The target was an O-methyltransferase from Pseudomonadota.

Target sequence: MKEAMTMRLSELKDELARFGAENDGRETERGRRMLNITPDTGEFLSVLVRFGQARRVLEIGTSNGYSTLWLAEAAAAIDGHVTTLESADDKVAMARATFARSGLAAHITLVQRDAGLWLAQAADA

Starting binder sequence: MPRPRRGDRYLHGASEEVRAAARAFVERVRASGEPERAPYVFLDRELGVLVVITPSMPEEEAERLAEQLARLLAARR

In silico complex, binder last:
């Protein structure tokens, strides 16, 4: 089971990276681009989560969920959780589909909110 | 408080191993020619929190949020 999830998860990551590169190569509007991190950055974020013992992860800017998969995979390994913020309707829809395919949905909370408003409320808390 | 920049690191309480990995990562980003694809990262080991501002956030907004976040984390310590 663990190996099967890893193999499927790695294929999903590759799919999203390819889609992002192709999409961003043809879209001129920033809002239509995925603007994903690179795979090397994903590996670095995994190190930060695992070796930095970050059980509470906040991601600002979900896009299609690519970087979230890296964070959630690492968080799951240390019994952590990822909260990810995205305001755009189309990006939220893509990310929900991504997370449903990932097997990591239990470790992810997707919040559709403006990040500035969300942080302002957290600062008051 | 230092102003955070894309590619900068806030690694409060992190081990030397993590700090070394972060330095290596910064060098790879610099050499890549695509620094705009680097996130802002804030790791606070005492709080057990990692905050990531991804490249999908517009630069002006990301910079503002990064400054706000640096202040919020400092206040919670």
């Amino acid at each position: 089971m663990k190996e099967a999830m890893t193999m499927r998860l790695s294929e999903l990551k590759d799919e999203l990276a390819r889609f992002g590169a192709e999409n961003d190569g043809r879209e001129t509007e920033r809002g239509r681009r995925m603007l994903n991190i690179t795979p090397d950055t994903g590996e670095f974020l995994s190190v930060l989560v695992r070796f930095g013992q970050a059980r509470r992860v906040l991601e600002i800017g979900t896009s299609n969920g690519y970087s979230t998969l890296w964070l959630a995979e690492a968080a799951a390994a240390i019994d952590g959780h990822v909260t990810t913020l995205e305001s755009a309707d189309d990006k939220v829809a893509m990310a929900r589909a991504t997370f449903a395919r990932s097997g990591l949905a239990a470790h992810i909370t997707l919040v559709q909110r403006d990040a500035g408003l969300w942080l302002a409320q957290a600062a008051d808390a | 408080m230092p102003r955070p920049r894309r590619g900068d690191r806030y690694l409060h309480g992190a081990s030397e191993e993590v700090r070394a990995a972060a330095r290596a990562f910064v060098e790879r980003v610099r050499a890549s020619g695509e620094p705009e694809r680097a996130p802002y990262v804030f790791l606070d080991r005492e709080l057990g929190v990692l905050v990531v501002i991804t490249p999908s956030m517009p630069e002006e907004e990301a910079e503002r949020l990064a400054e706000q976040l640096a202040r919020l984390l400092a206040a919670r310590r």

All structures and effects on binding were computed, not measured.

The first variant changed binder arginine 9 to valine and methionine 57 to glycine, and the calculation favored it. In the first strand, Val9 packed against target Phe44, which arginine had only grazed. In a loop, Gly57 kept a backbone hydrogen bond to target Arg30 but lost methionine's packing on target Ile60 and Gly61, while binder Glu59 gained a salt bridge to that same arginine. Neither change could be credited alone, and both were carried forward.

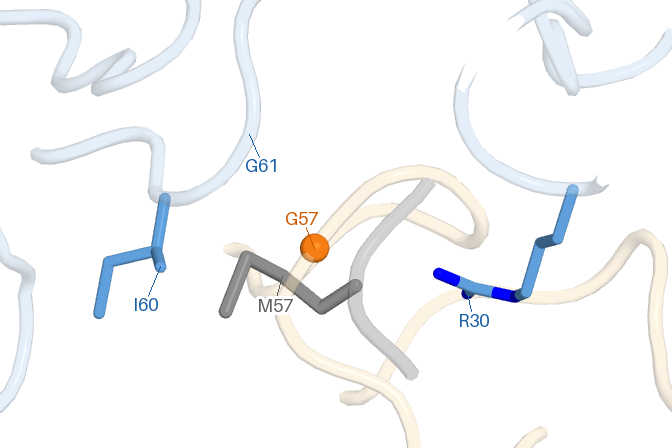
Binder methionine 57 to glycine is shown with the old side chain in gray, the new residue in orange, and target Arg30, Ile60 and Gly61 in blue. Throughout, dashed lines are the polar contacts of just the one model drawn; some don't hold up in repeat predictions, and the text doesn't count them.

Changing phenylalanine 25 to tyrosine, in the binder's first helix, was also favored. The ring still lay against target Thr41 and Phe44, and a hydrogen bond to Thr41 appeared. The added hydroxyl probably helped by supplying a polar partner without sacrificing aromatic packing. Tyr25 was kept.

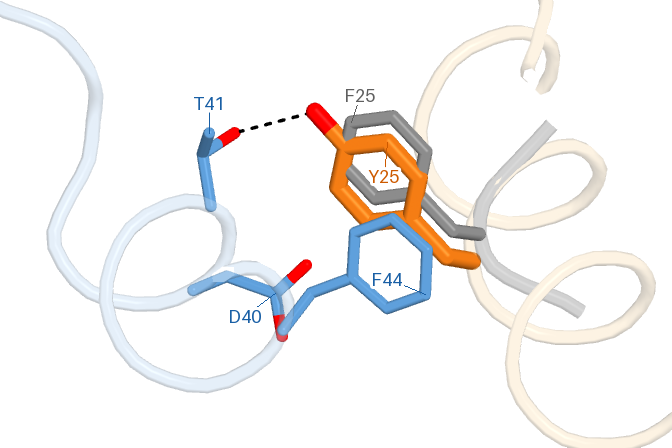
Binder phenylalanine 25 to tyrosine is shown beside target Asp40, Thr41 and Phe44.

Glycine 48 to glutamine, in the binder's third strand, left the prediction about level with the best design so far. The backbone hydrogen bonds to target Arg55 and Arg56 persisted, and the new side chain rested on Arg55 without evident benefit. Gly48 stayed.

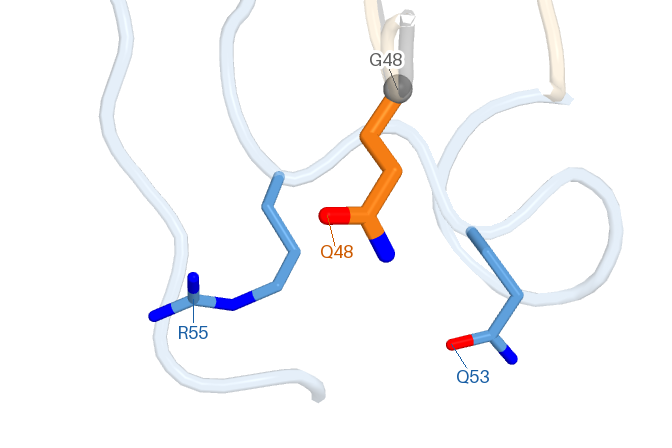
Binder glycine 48 to glutamine is shown near target Gln53 and Arg55.

The calculation disfavored leucine 65 to alanine in the binder's second helix. Leucine had packed on target Ala115, whereas alanine only brushed target Leu119, and binder Arg76 lost its hydrogen bond to the backbone of target Ala122. A methyl group was probably too short to seat the two helices together, and Leu65 was retained.

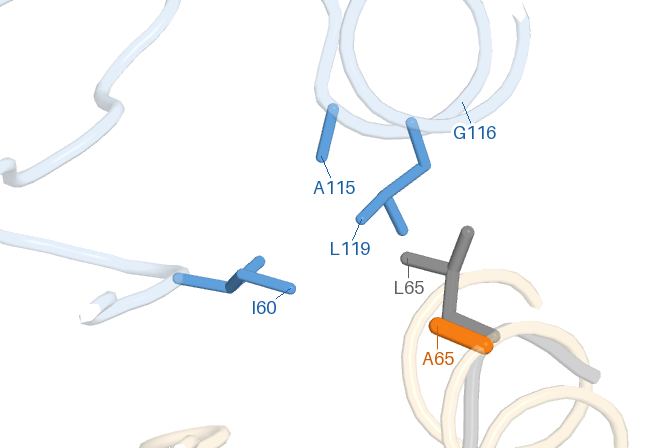
Binder leucine 65 to alanine is shown with target Ile60, Ala115, Gly116 and Leu119.

Binder tyrosine 25 to methionine was likewise disfavored. Methionine still reached target Thr41 and Phe44, but the hydrogen bond to Thr41 disappeared. Tyrosine had now outranked two residues lacking that bond, which supported a role for its hydroxyl, and it remained in place.

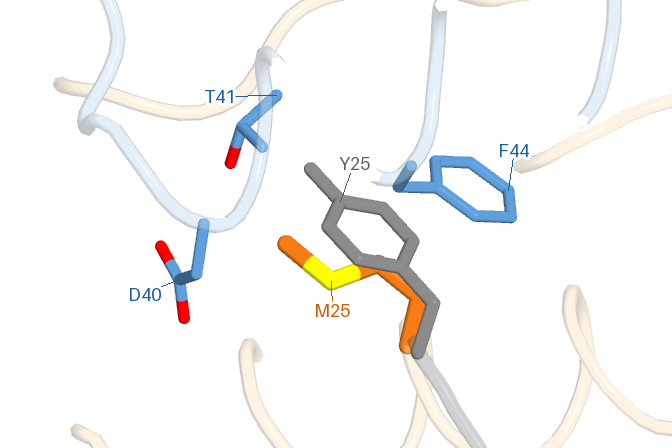
Binder tyrosine 25 to methionine is shown beside target Asp40, Thr41 and Phe44.

When binder glycine 57 was changed to valine, the calculation favored the variant. Valine kept the backbone hydrogen bond to target Arg30 and restored packing on target Ile60. On either side, binder Ser56 gained a backbone hydrogen bond to that arginine and binder Pro58 packed against it. The branched side chain may have both covered a hydrophobic patch and steadied the loop. With Val9, Tyr25 and Val57, this became the best design so far.

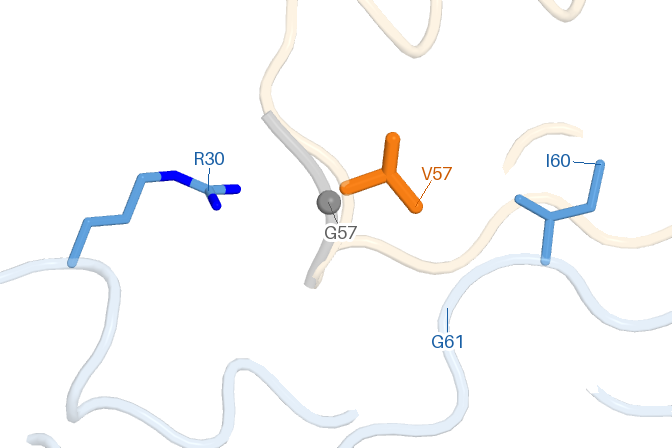
Binder glycine 57 to valine is shown with target Arg30, Ile60 and Gly61.

Leucine 47 to valine, in the loop before the binder's third strand, made no appreciable difference. Leucine had scarcely touched target Arg56, and valine formed a hydrogen bond to it through the backbone. However, binder Gly48 lost its own backbone bond to that residue, so the effects may have canceled. Leu47 stayed.

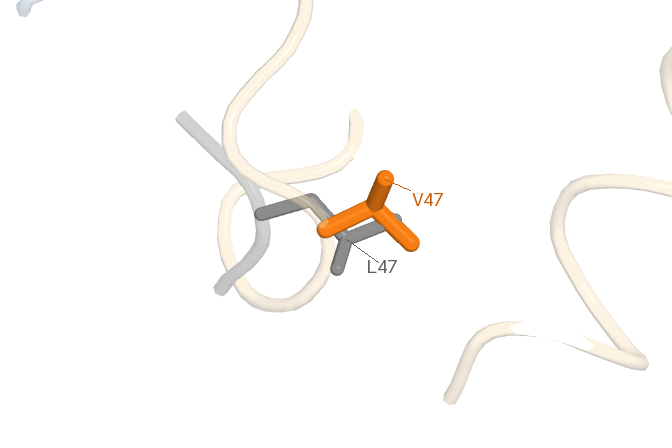
Binder leucine 47 to valine is shown with no target residue close enough to draw.

The next variant combined binder valine 9 to alanine with serine 56 to threonine, and the calculation was indifferent. Ala9 still met target Phe44. Thr56 kept the backbone bond to target Arg30 but traded a hydrogen bond to the backbone of target Gly61 for packing on Gly61 and Ser63. The separate effects were unresolved, and neither change was adopted.

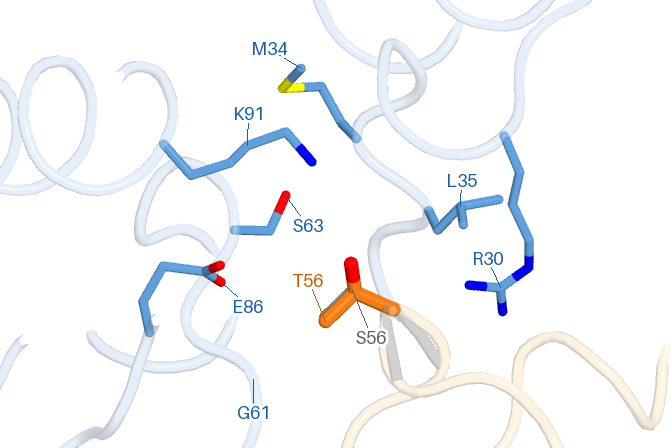
Binder serine 56 to threonine is shown among target residues including Arg30, Gly61 and Ser63.

Leucine 50 to histidine, in the binder's third strand, was disfavored. Leucine had nestled against target Leu48 and Val57. Histidine touched target Ala54 and Val57 and kept the backbone pairing with target Leu58, but neither it nor binder Gly48 remained paired backbone to backbone with target Arg56. Although the histidine hydrogen-bonded to that arginine's backbone, its polar ring probably suited this hydrophobic site poorly. Leu50 was retained.

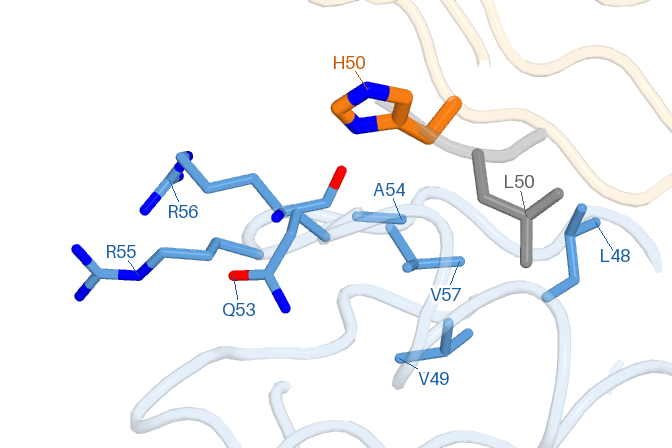
Binder leucine 50 to histidine is shown among target residues including Leu48, Ala54, Arg56 and Val57.

In the binder's second helix, leucine 72 to isoleucine was neither favored nor disfavored. Isoleucine preserved the contact with target Ala123 and added one with target Leu119. The two equally sized hydrophobic side chains appeared interchangeable here, and Leu72 stayed.

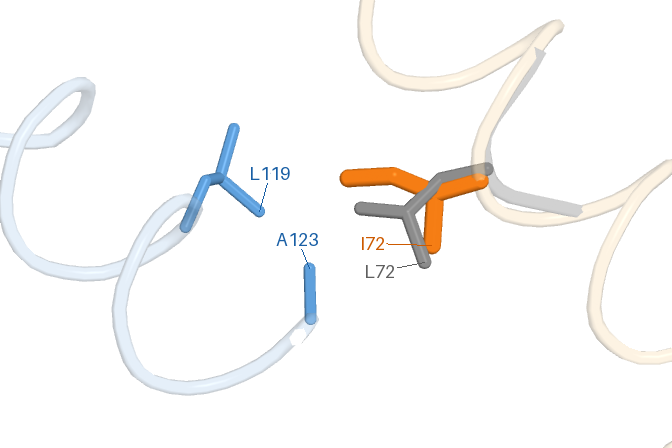
Binder leucine 72 to isoleucine is shown beside target Leu119 and Ala123.

Valine 18 to isoleucine, in the binder's first helix, also came out even. The longer side chain reached target Leu48 as well as Phe51. Binder Leu50 already packed on target Leu48, so there may have been little to gain, and the change was set aside.

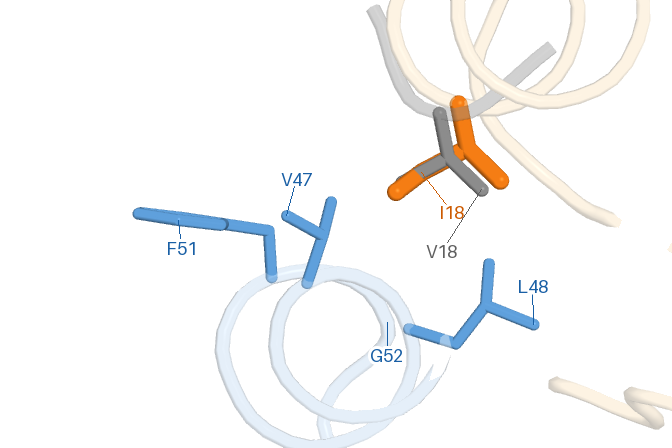
Binder valine 18 to isoleucine is shown with target Val47, Leu48, Phe51 and Gly52.

The calculation showed no preference when leucine 11 was changed to valine in the binder's first strand. Neither residue made a consistent contact with the target, which fitted the neutral result. Leu11 was kept.

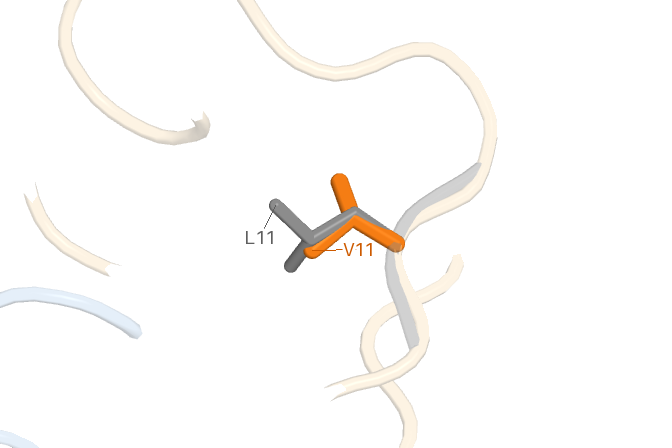
Binder leucine 11 to valine is shown with no target residue in drawing range.

Binder leucine 47 to aspartate was strongly disfavored. Like leucine, aspartate only grazed target Arg56, and it formed no salt bridge despite the opposite charges. Farther away, binder Pro58, Leu65 and Gln68 lost their packing on target Arg30, Ala115 and Leu119, respectively. The local contacts did not explain so large a penalty, although a charge where leucine and valine had both been tolerated may have disturbed the binder's fold or seating. The change was discarded.

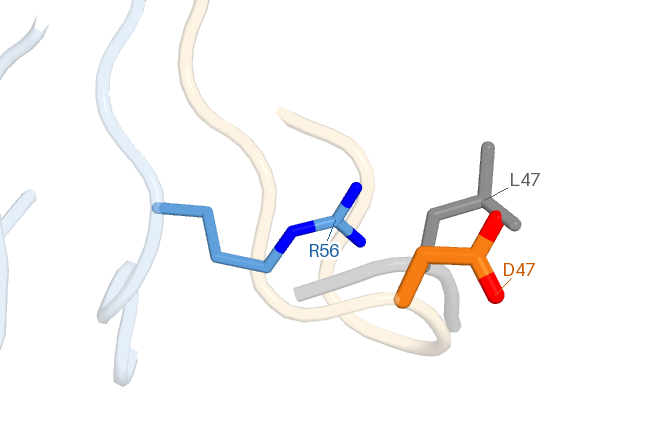
Binder leucine 47 to aspartate is shown near target Arg56.

Glutamate 17 to tryptophan, in the binder's first helix, left the prediction essentially unchanged. Glutamate had no stable target contact in the best design so far, whereas tryptophan lay against target Val47 and Phe51. Covering more hydrophobic surface was not enough in itself, and Glu17 stayed.

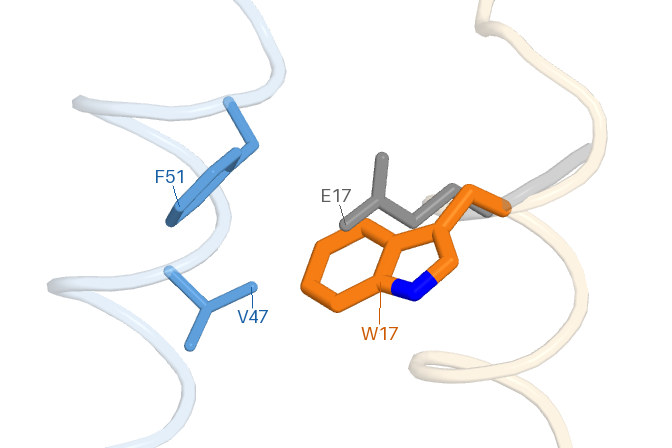
Binder glutamate 17 to tryptophan is shown beside target Val47 and Phe51.

The calculation disfavored glutamate 61 to methionine in the binder's second helix. The change removed a negative charge close to target Asp114, which might have been expected to help, but methionine made only glancing contact with target Asp114 and Ala115. Binder Pro58, Leu72 and Arg76 also lost their respective contacts with target Arg30, Ala123 and Ala122. These losses may have outweighed any relief from repulsion. Glu61 was retained.

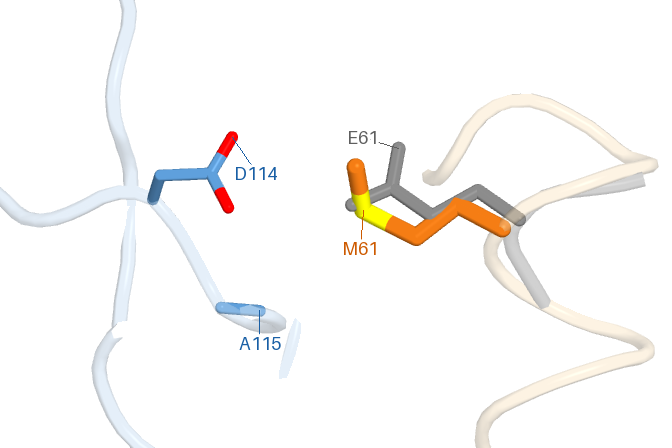
Binder glutamate 61 to methionine is shown near target Asp114 and Ala115.

Binder valine 9 to leucine proved neutral in the calculation. Leucine packed on target Phe44, as valine and alanine had, suggesting that this contact accepted aliphatic side chains of several sizes. Val9 remained.

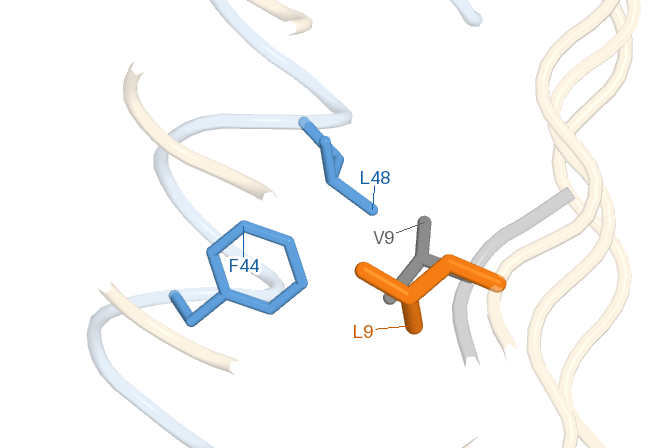
Binder valine 9 to leucine is shown with target Phe44 and Leu48.

Leucine 43 to phenylalanine, in the binder's second strand, ranked alongside the best design so far. The ring settled on target Gly52 and Ala54, which leucine had only skimmed. Meanwhile, binder Arg45 lost contact with target Gln53 and binder Val52 with target Leu71, perhaps offsetting the gain. Leu43 stayed.

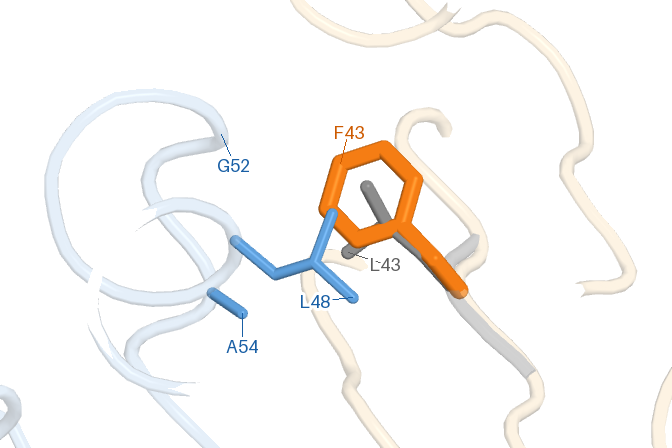
Binder leucine 43 to phenylalanine is shown beside target Leu48, Gly52 and Ala54.

Changing binder valine 57 to alanine was disfavored. Alanine still touched target Ile60 and kept the backbone bond to target Arg30, but binder Ser56 and Pro58 lost the contacts with that arginine that had arrived with valine. Binder Leu65 also parted from target Ala115. Valine had thus outranked both glycine and alanine, plausibly because its bulk and branching held the loop in shape, and it was kept.

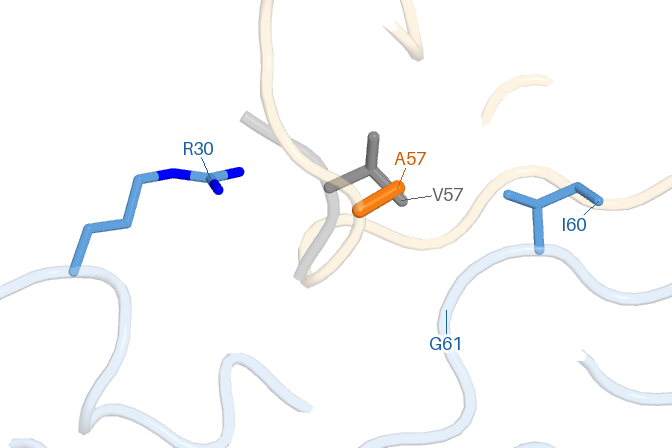
Binder valine 57 to alanine is shown with target Arg30, Ile60 and Gly61.

A variant pairing binder isoleucine 53 to leucine with serine 56 to tryptophan was neither favored nor disfavored. In the third strand, Leu53 packed on target Ile60 just as isoleucine had. Trp56 kept the backbone bond to target Arg30 and spread across target Gly31, Leu35, Gly61, Ser63, Glu86 and Lys91, gaining a hydrogen bond to Glu86 but losing serine's to the Gly61 backbone. The contacts did not explain why this broader footprint brought no net gain. Neither change was carried forward.

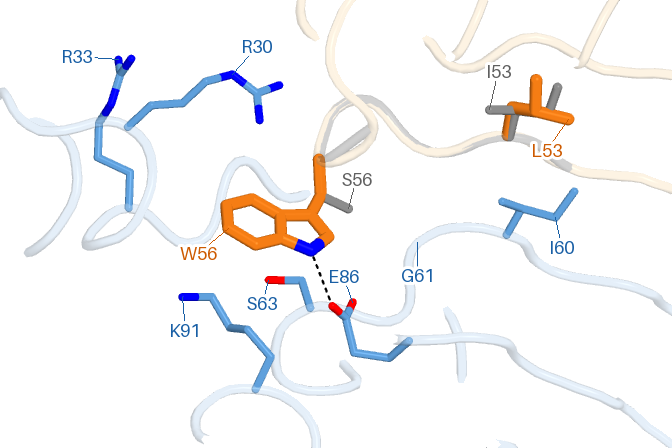
Binder isoleucine 53 to leucine and serine 56 to tryptophan are shown among target residues including Arg30, Ile60, Gly61 and Glu86.

The best design overall differed from the start by arginine 9 to valine, phenylalanine 25 to tyrosine and methionine 57 to valine. The calculation strongly favored it over the starting binder, and its interface was predicted with confidence.

Final binder sequence: MPRPRRGDVYLHGASEEVRAAARAYVERVRASGEPERAPYVFLDRELGVLVVITPSVPEEEAERLAEQLARLLAARR

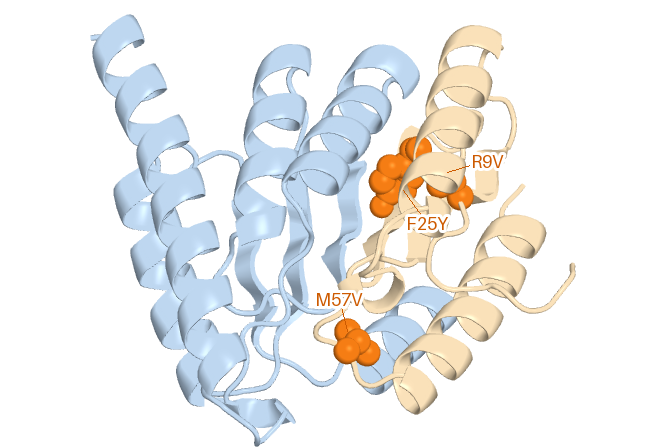
The whole final complex is shown with the target in pale blue, the binder in pale orange, and the side chains that differ from the start as orange spheres.

Against this target, the predictions favored a binder built around a paired strand, with binder Gly48, Leu50, Val52 and Thr54 hydrogen-bonding to the target backbone between Arg55 and Ile60. Hydrophobic side chains accompanied that pairing, notably binder Leu50 against target Leu48 and Val57. In the following loop, valine was preferred to smaller residues at binder position 57, where it met target Ile60 while the loop backbone engaged target Arg30.

On the target helix bearing Thr41 and Phe44, the predictions favored an aromatic ring able to hydrogen-bond, supplied by binder Tyr25. Nearby sat an aliphatic residue at binder position 9 and a salt bridge from binder Arg28 to target Asp40. Against target Ala115, binder position 65 did better with the hydrophobic reach of leucine.

The changes to avoid, by these predictions, were shrinking binder positions 57 or 65, giving up tyrosine at 25, placing histidine at 50 or methionine at 61, and above all introducing aspartate at 47. Larger side chains at binder positions 17, 18, 43 and 48 added contacts without improving predicted binding.